# Designing a minibinder against a lake trout LFA-3-like protein

The target was lymphocyte function-associated antigen 3-like isoform X1 from Salvelinus namaycush.

Target sequence: MAVSFFWKVTIPFLAYFAVEVTGEQQYGGLGGEITLTPKVSGQPEDILWTYNGNKVVEFDGSQNVEYGRYKGRTILDWGSGALTIKGLTDADSGPYELETVVKGKLQYSHHEVDVIDDVVQPSVTCVVNNTTPENMDRTLLCSADLQPLTQFIWRSPGGSESPGLELFIPGGENQDSENQESVYTCVVKNPVSENCIVHPEGLLHW

Starting binder: NQEEDQVDRFVSKFDAIKAKYESGKTKDALKLIKYLIRRARDQLKNFKDETLKKRLEELLKEMEAFLKKIQ

A model of the two together, with the target as the first chain:
Amino acid sequence: MAVSFFWKVTIPFLAYFAVEVTGEQQYGGLGGEITLTPKVSGQPEDILWTYNGNKVVEFDGSQNVEYGRYKGRTILDWGSGALTIKGLTDADSGPYELETVVKGKLQYSHHEVDVIDDVVQPSVTCVVNNTTPENMDRTLLCSADLQPLTQFIWRSPGGSESPGLELFIPGGENQDSENQESVYTCVVKNPVSENCIVHPEGLLHW
Amino acid sequence: NQEEDQVDRFVSKFDAIKAKYESGKTKDALKLIKYLIRRARDQLKNFKDETLKKRLEELLKEMEAFLKKIQ
């Protein structure tokens, strides 16, 4: 495919531009709050935050005014220009821009907000790889939505952690009678939330 | 009287820009007056008091004349 070859040759540069166009990426949880901290070089004199080109909140040097669906939902720090948006919804996702005057010069700060849901509780499947009663190797498979922002971690007895969806457990591991806590935990997390499921050692010994 | 205070602040900012121009900081003053004109045009869309709206329109004409003079 000639178009895909051209695209792949330029993808590092175009992918970089795509990230630059979206600006600084931040994540907020549905119903939660987010604080956008502008990249400015001093004390703001004027502050105008916009969402997709529409006013969010404006500070004129003495008082601030909220606009549209942001009324009652913002906290503007006049000293830094930082904007806190409360009660986040999907409609709050998108590009935010600060326009300000600092030391008599115009400055801009760009922010990309993604409002995302909490992760759901994962599930676990156990696959037995050996048939001998003394040495049953096992693979634990954690099942959850495979979203780009989602990370998976297995936590073994004793607190060791292994990234990924699969955990291989060699036969005879964690059979020491002095260590009675024999649970494995799959942890799923995204930038705003985490969830987990425990898998007791007893279920591994059928 | 928030709208009257807003007009007064536009007047004060315009005066500061004129002073900045007179001090020799002409590039900065040019950028700031273009910015202030844009903010004033946008604020006109939100004004409810017709008398204050006319005052801001008159101020905007003065700012636009200043911009044309110094460009």
């Amino acid at each position: 495919m000639a178009v895909s070859f051209f695209w792949k040759v330029t993808i590092p540069f175009l992918a970089y531009f795509a990230v630059e166009v979206t600006g600084e990426q931040q994540y907020g949880g549905l119903g939660g709050e987010i604080t956008l901290t502008p990249k400015v070089s001093g004390q703001p004199e004027d502050i105008l935050w916009t969402y997709n080109g529409n006013k969010v909140v404006e500070f004129d040097g003495s008082q601030n005014v909220e606009y549209g669906r942001y009324k009652g939902r913002t906290i503007l720090d006049w000293g830094s220009g930082a904007l806190t948006i409360k009660g986040l919804t999907d409609a709050d996702s998108g590009p935010y821009e600060l326009e300000t005057v600092v030391k008599g010069k115009l400055q801009y700060s760009h922010h990309e907000v993604d409002v995302i849901d909490d992760v759901v509780q994962p599930s676990v499947t156990c696959v037995v790889n050996n048939t001998t009663p003394e040495n049953m190797d096992r693979t634990l498979l954690c099942s959850a939505d495979l979203q780009p922002l989602t990370q998976f971690i297995w936590r073994s007895p004793g607190g060791s952690e292994s990234p990924g969806l699969e955990l291989f457990i060699p036969g005879g591991e964690n059979q020491d009678s002095e260590n009675q806590e024999s649970v494995y935990t799959c942890v799923v997390k995204n930038p705003v939330s985490e969830n987990c499921i425990v898998h007791p050692e007893g279920l591994l010994h059928w | 009287n928030q709208e009257e205070d807003q007009v007064d602040r536009f007047v004060s900012k315009f005066d500061a820009i004129k002073a900045k121009y007179e001090s020799g900081k002409t590039k900065d003053a040019l950028k700031l007056i273009k910015y202030l004109i844009r903010r004033a045009r946008d604020q006109l869309k939100n004004f409810k008091d017709e008398t204050l709206k006319k005052r801001l329109e008159e101020l905007l004409k003065e700012m636009e004349a200043f911009l044309k003079k110094i460009q």

All structures and binding effects here were computed, so experiments might tell a different story.

## Around target Asp46, Glu99 and Val101

Trial 1 paired K13Y with Q43L. On binder helix 1, Lys13 had formed a salt bridge with target Asp46 and a hydrogen bond to the target's Asp60 backbone. On helix 2, Gln43 had only grazed target Lys55, Glu58 and Tyr67. If I had to sum up the prediction in a word, it'd be worse. The variant could not be placed reliably, perhaps because tyrosine offered no positive charge to an acidic surface. The starting design remained the reference.

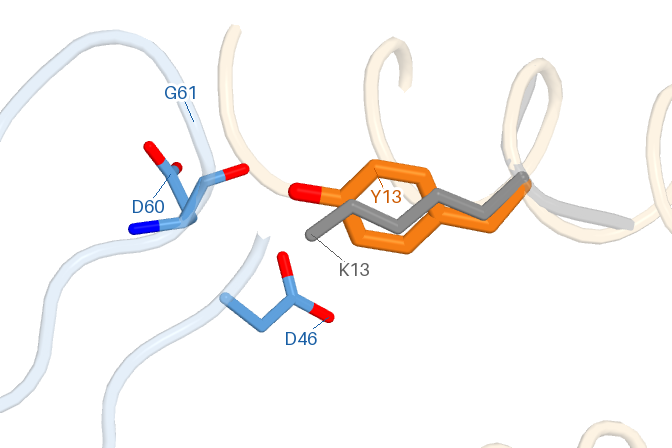
K13Y overlaid on the earlier pose, with the old side chain gray, the new one orange, and target Asp46, Asp60 and Gly61 blue. Here and below, any dashes link polar atoms that lie close in one sampled model; the text follows the consensus of the predictions, so the two can differ.

Trial 2 made Y35I and R38N on helix 2. Binder Tyr35 had hydrogen-bonded to target Asp46 and rested against target Glu99, Val101 and Leu106, while binder Arg38 had formed a salt bridge with that glutamate. My annotation for this pair: predicted to reduce affinity. No dependable pose emerged, and losing either the ring or the charge could have been responsible.

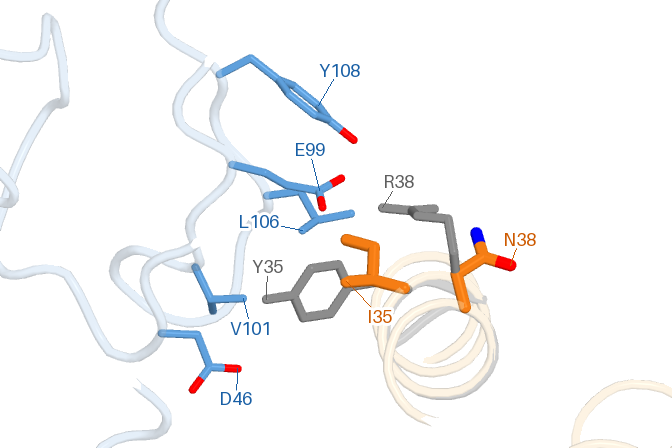
Y35I and R38N overlaid on the earlier pose, near target Asp46, Glu99, Val101 and Leu106.

Trial 3 combined Y35F with K31A, which replaced a helix 2 lysine that had just brushed target Leu106. Following these swaps, the complex showed improved predicted binding, and this became the reference. Binder Ala31 stayed peripheral, while Phe35 gave up the hydrogen bond and packed against target Asp46, Glu99, Val101 and Leu106. Binder Arg39 left target Leu48 and gained a salt bridge to target Asp46, and binder Gln2 settled against target Gln63. Removing the hydroxyl may have freed the aspartate for a charged partner, though neither swap was tested alone.

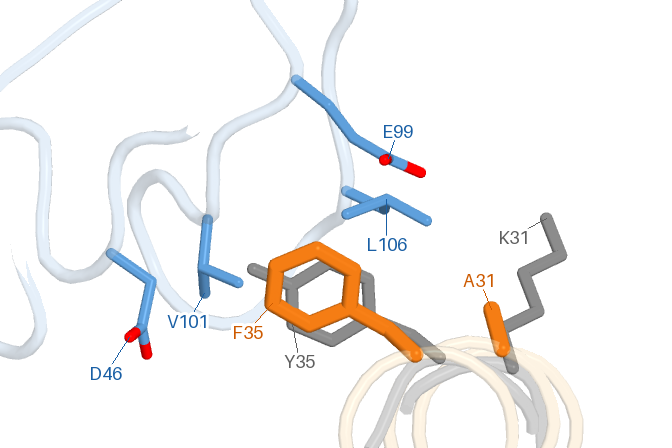
Y35F and K31A beside target Asp46, Glu99, Val101 and Leu106.

Trial 4 restored the hydroxyl with F35Y and added D42E on helix 2, where the aspartate had made a salt bridge with target Lys55. The predicted call: worse. Binder Glu42 kept that bridge, and Tyr35 regained its hydrogen bond to target Asp46. However, binder Arg39 lost its bridge to the same aspartate, and binder Gln2 let go of target Gln63. That fit the idea of tyrosine and arginine competing for one carboxylate.

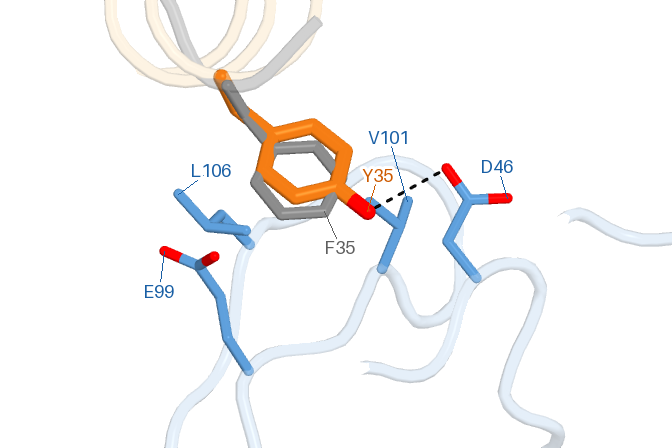
F35Y with target Asp46, Glu99, Val101 and Leu106.

Trial 5 tried K13R with F35Y, changing two binder residues that had touched target Asp46. With these swapped in, the design ended up a weaker predicted binder. Its Arg13 kept the salt bridge and hydrogen-bonded to the backbone of target Glu45 instead of Asp60. Binder Tyr35 again bonded to target Asp46, and binder Asp28 stopped packing against target Lys105. Binder Arg39 lost nothing this time, so competition with it could not be the whole story.

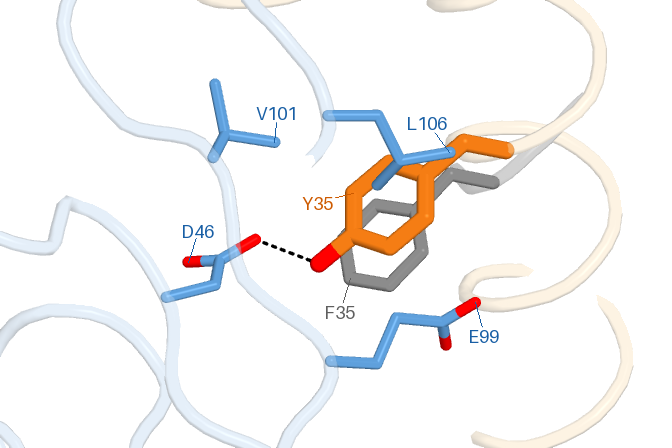
F35Y facing target Asp46, Glu99, Val101 and Leu106.

## The acidic patch around target Glu58 and Asp60

Trial 6 introduced R9K and Q43F. Arg9, on binder helix 1, had lain against target Asp60 and Ser62, pairing with the aspartate's charge, while binder Gln43 had hardly reached the target. With these swaps, the binder was predicted to hold the target less firmly. Its Lys9 kept the salt bridge and hydrogen-bonded to target Ser62, and its Phe43 leaned on target Glu58. These contacts did not clearly explain the decline.

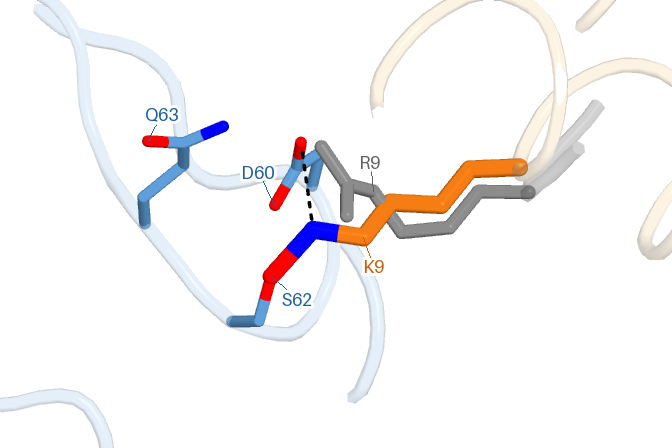
R9K beside target Asp60, Ser62 and Gln63.

Trial 7 changed the same arginine with R9N and added L32N on helix 2, where leucine had covered target Val101. In short, the prediction was far worse, and the binder's placement became uncertain. Asparagine probably supplied neither the charge wanted at one site nor the nonpolar surface wanted at the other.

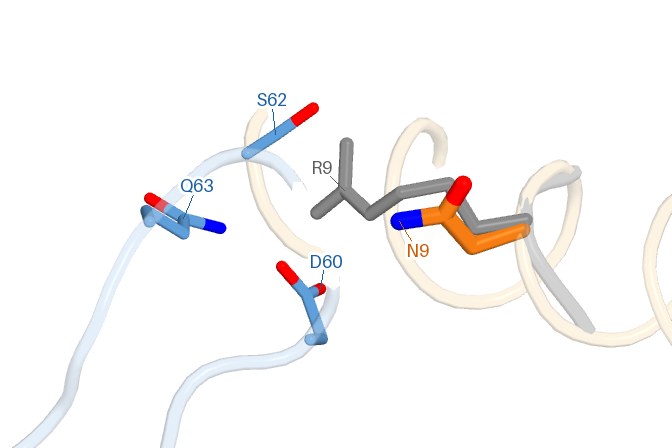
R9N overlaid on the earlier pose, near target Asp60, Ser62 and Gln63.

Trial 8 combined K13E and F35Y, again replacing two binder side chains in contact with target Asp46. I annotated this one as strongly affinity-reducing in the prediction. There was no trustworthy pose, but a glutamate facing target Asp46 and Asp60 would probably have been repelled. That could explain why it fared worse than arginine had alongside the same F35Y swap.

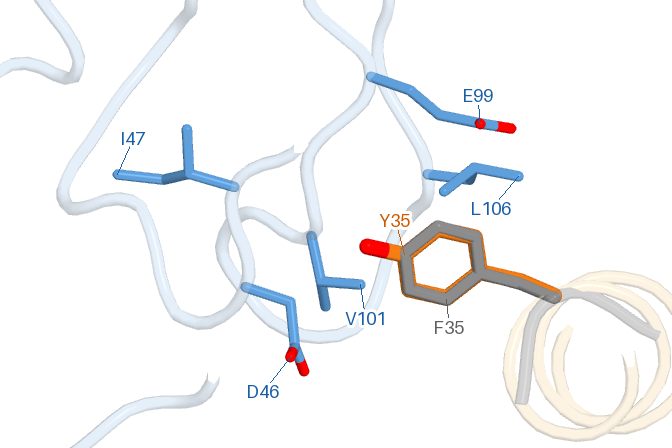
F35Y overlaid on the earlier pose, near target Asp46, Glu99, Val101 and Leu106.

Trial 9 made R39H and N46Q on helix 2. Binder Arg39 had bridged target Asp46 and Glu58, whereas binder Asn46 had only skimmed target Tyr67. Following the swaps, the complex showed severely impaired predicted binding and no well-defined arrangement. Histidine, shorter and mostly uncharged, was probably unable to serve both carboxylates.

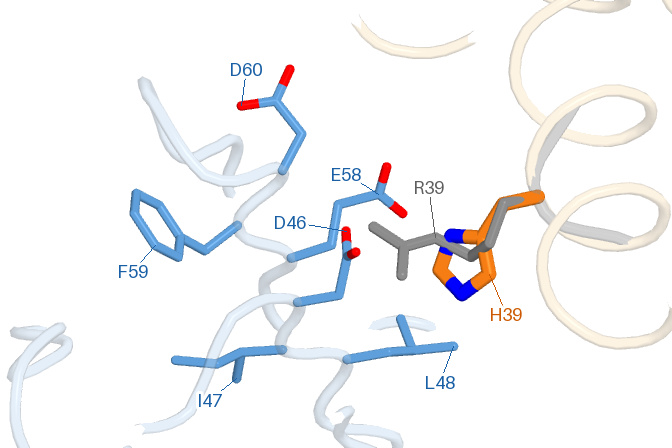
R39H overlaid on the earlier pose, near target Asp46, Leu48, Glu58 and Phe59.

## Target Tyr67 and the surface toward Gly104

Trial 10 brought in L36Q and N46R. On binder helix 2, Leu36 had made no lasting target contact, and Asn46 had sat at the edge of target Tyr67. The predicted call: better, making this the reference. Binder Gln36 hydrogen-bonded to target Asp46, and binder Arg46 to target Tyr67. Binder Phe35 and Arg39 gained packing against target Leu48 and Asp46, respectively, while binder Asp42 lost its packing against target Lys55. Either new hydrogen bond could have helped.

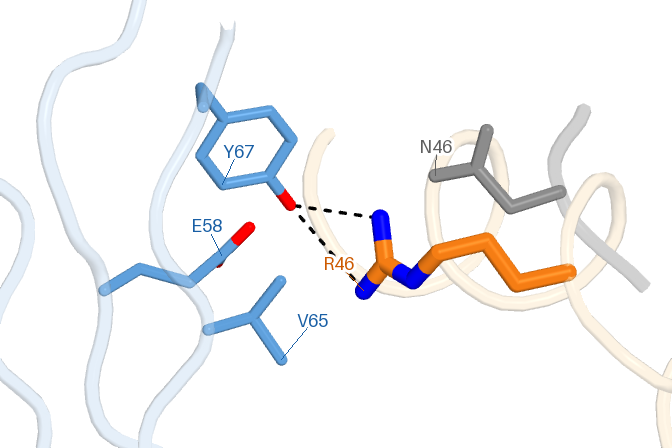
N46R beside target Glu58, Val65 and Tyr67.

Trial 11 used R38E and R46Y to replace the binder arginines that had engaged target Glu99 and Tyr67. With both swapped in, the design ended up a much weaker predicted binder that could not be docked with confidence. Turning a salt bridge into two facing glutamates was a likely cause, possibly compounded by losing the second arginine.

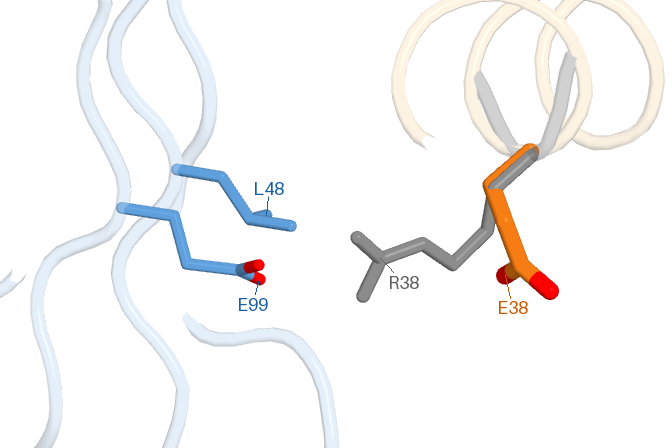
R38E overlaid on the earlier pose, near target Leu48 and Glu99.

Trial 12 paired D28Q with R46H. Asp28, on binder helix 2, had formed a salt bridge with target Lys105, and binder Arg46 had bonded to target Tyr67. With these changes, the binder was expected to hold the target far less firmly. Its pose was unresolved, but removing a charged contact from each end of the helix may have loosened both ends.

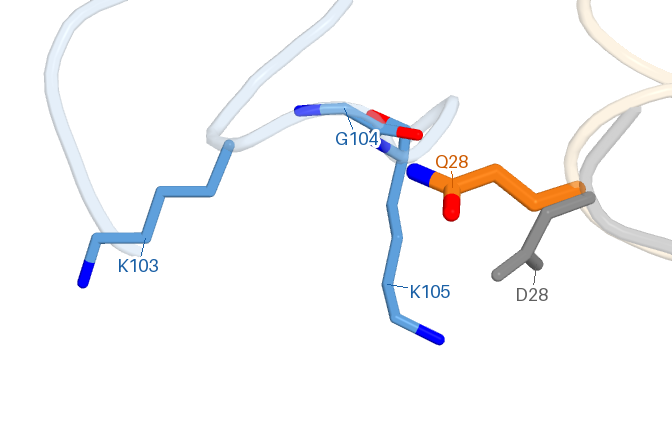
D28Q overlaid on the earlier pose, near target Lys103, Gly104 and Lys105.

Trial 13 tested K20F and R39A. Lys20, on binder helix 1, had touched target Gly104 and hydrogen-bonded to its backbone. Binder Arg39 had engaged target Asp46, Glu58 and the Phe59 backbone. Summed up briefly, the prediction was much worse, with no reliable pose. I suspected the missing arginine, as in trial 9, although neither trial isolated it.

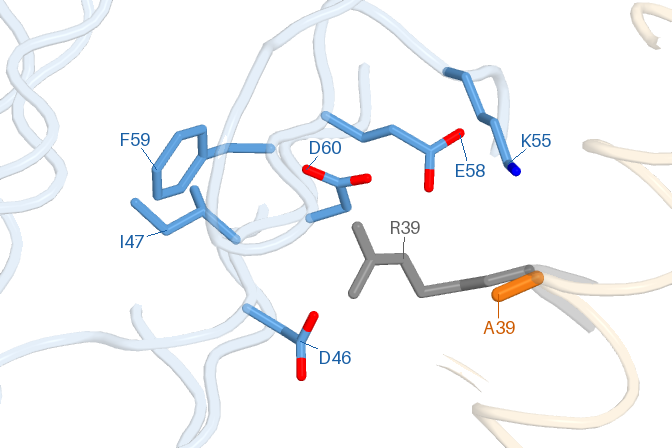
R39A overlaid on the earlier pose, near target Asp46, Glu58 and Phe59.

Trial 14 made K20M and R46N, replacing the binder's hydrogen-bond donors to target Gly104 and Tyr67. Annotation: predicted to lower affinity. Both new side chains only brushed those partners. Binder Leu32 gained packing against target Gly104, as did binder Asp42 against target Lys55, but this apparently did not repay the lost bonds.

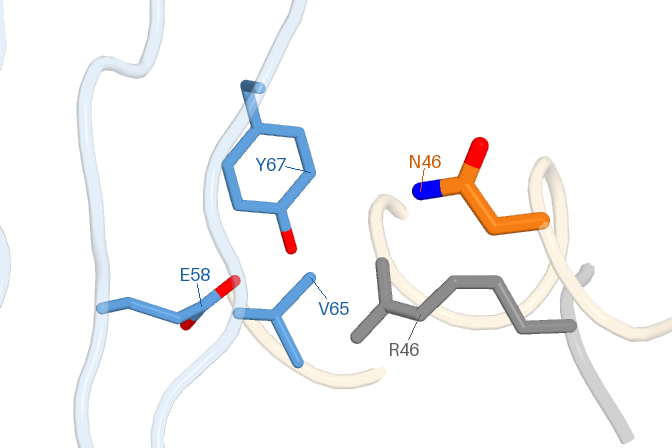
R46N beside target Glu58, Val65 and Tyr67.

Trial 15 replaced the same two donors through K20V and R46Y. Afterward, the complex showed greatly impaired predicted binding, and its geometry was uncertain. Valine may have been too short to reach the target loop, or tyrosine a poor substitute for a flexible arginine.

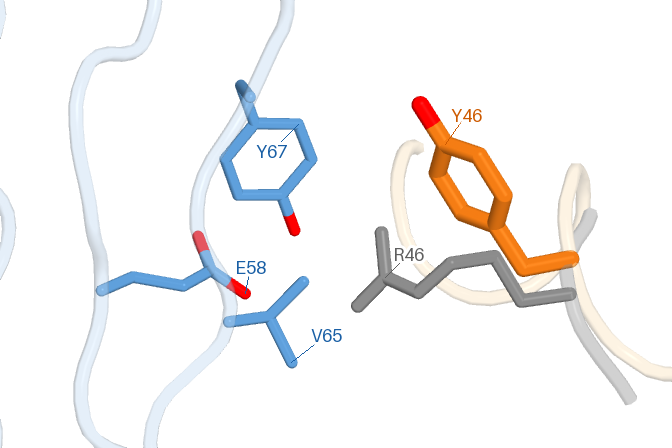
R46Y with target Glu58, Val65 and Tyr67.

## Target Lys55 and the Gln63 and Gly104 loops

Trial 16 combined Q6R and D42E. Gln6, on binder helix 1, had lightly touched target Asp60 and Gln63, and binder Asp42 had paired with target Lys55. The predicted call: far worse. Binder Arg6 gained a hydrogen bond to target Gln63, while binder Glu42 lay against target Lys55 and Tyr67 without a salt bridge. The longer acid may have fit poorly, but it had kept the bridge in trial 4, so the size of this drop remained unexplained.

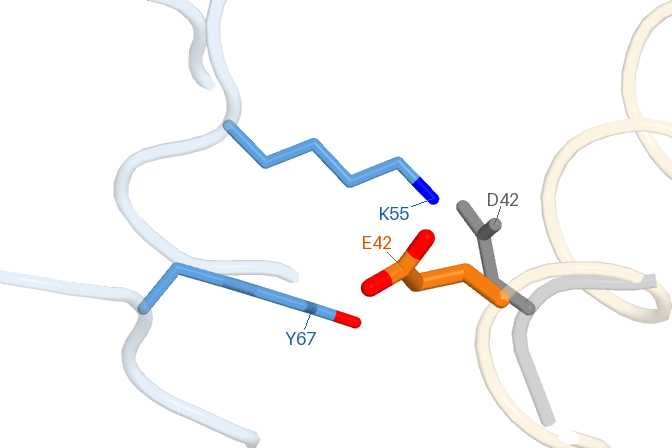
D42E beside target Lys55 and Tyr67.

Trial 17 made Q2E and A16K on helix 1. Binder Gln2 had packed against and hydrogen-bonded to target Gln63, while binder Ala16 had no regular partner on the target. With these swapped in, the design ended up a stronger predicted binder and became the reference. Its Glu2 kept the same interactions and its Lys16 made no persistent target contact, so the contacts did not account for the gain.

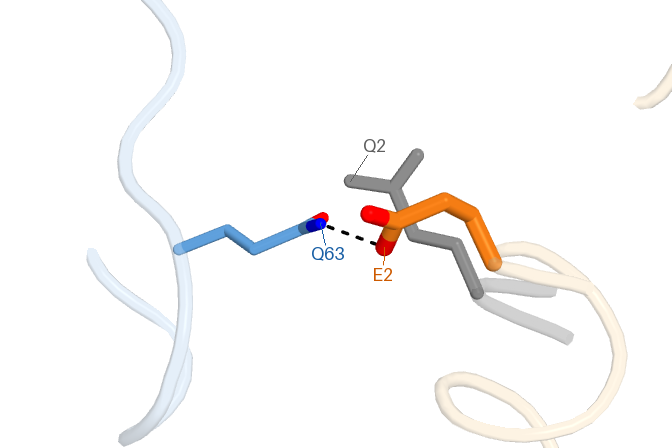
Q2E beside target Gln63.

Trial 18 joined K20L with E58A. Binder Lys20 had bonded to the backbone of target Gly104, and the binder's own Glu58, on helix 3, had made no sustained target contact. With this pair, the binder was predicted to hold the target more firmly, and both swaps were kept. Binder Leu20 packed against target Gly104 without the hydrogen bond, and binder Leu32 joined it there, while binder Glu2 lost its hydrogen bond to target Gln63. Leucine may have fit the exposed glycine well, though E58A could have contributed. The earlier nonpolar swaps at position 20 had each come with the loss of an interface arginine, so they were not clean comparisons.

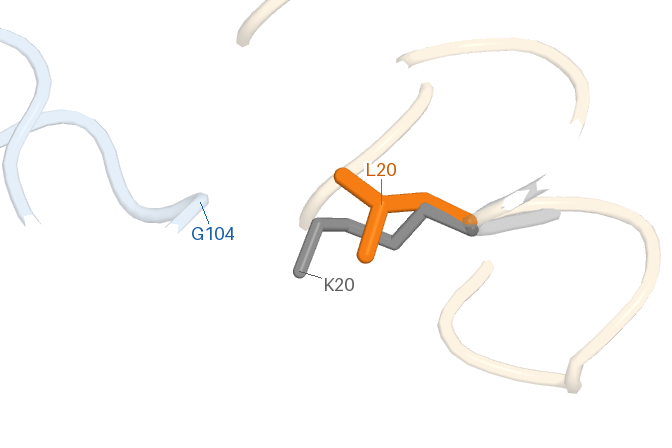
K20L beside target Gly104.

## The whole interface

The best design came from trial 18 and was predicted to bind far better than the start, with a confidently modelled interface. It carried Q2E, A16K, K20L, K31A, Y35F, L36Q, N46R and E58A.

Final binder: NEEEDQVDRFVSKFDKIKALYESGKTKDALALIKFQIRRARDQLKRFKDETLKKRLEALLKEMEAFLKKIQ

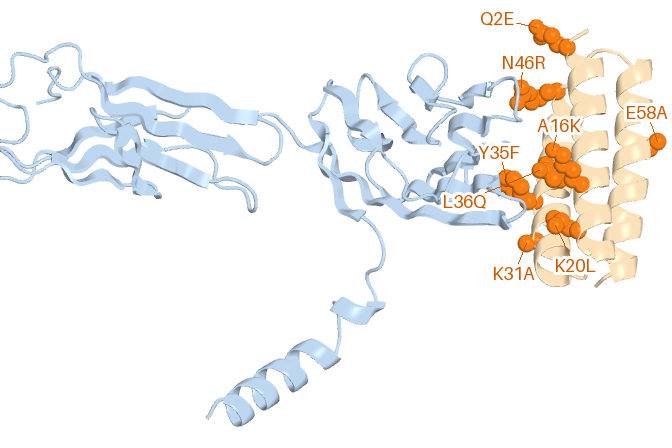
The final complex, with the target pale blue, the binder pale orange and side chains that differ from the start as orange spheres.

The predictions favored positive side chains facing the target's acids: binder Arg9 at target Asp60, Lys13 at target Asp46, Arg38 at target Glu99, and Arg39 between target Asp46 and Glu58. Binder Asp28 and Asp42 complemented target Lys105 and Lys55, while binder Gln36 and Arg46 supplied hydrogen bonds to target Asp46 and Tyr67. Nonpolar binder residues Leu20, Leu32 and Phe35 covered the surface formed by target Leu48, Val101, Gly104 and Leu106.

The predictions went against designs that removed or reversed those charges, restored tyrosine at binder position 35, or replaced binder Arg46. Even the conservative R9K, K13R and D42E appeared only in weaker predicted binders. Because every trial changed two residues, the support was firmer for this overall pattern of matched charges beside a nonpolar patch than for any single swap.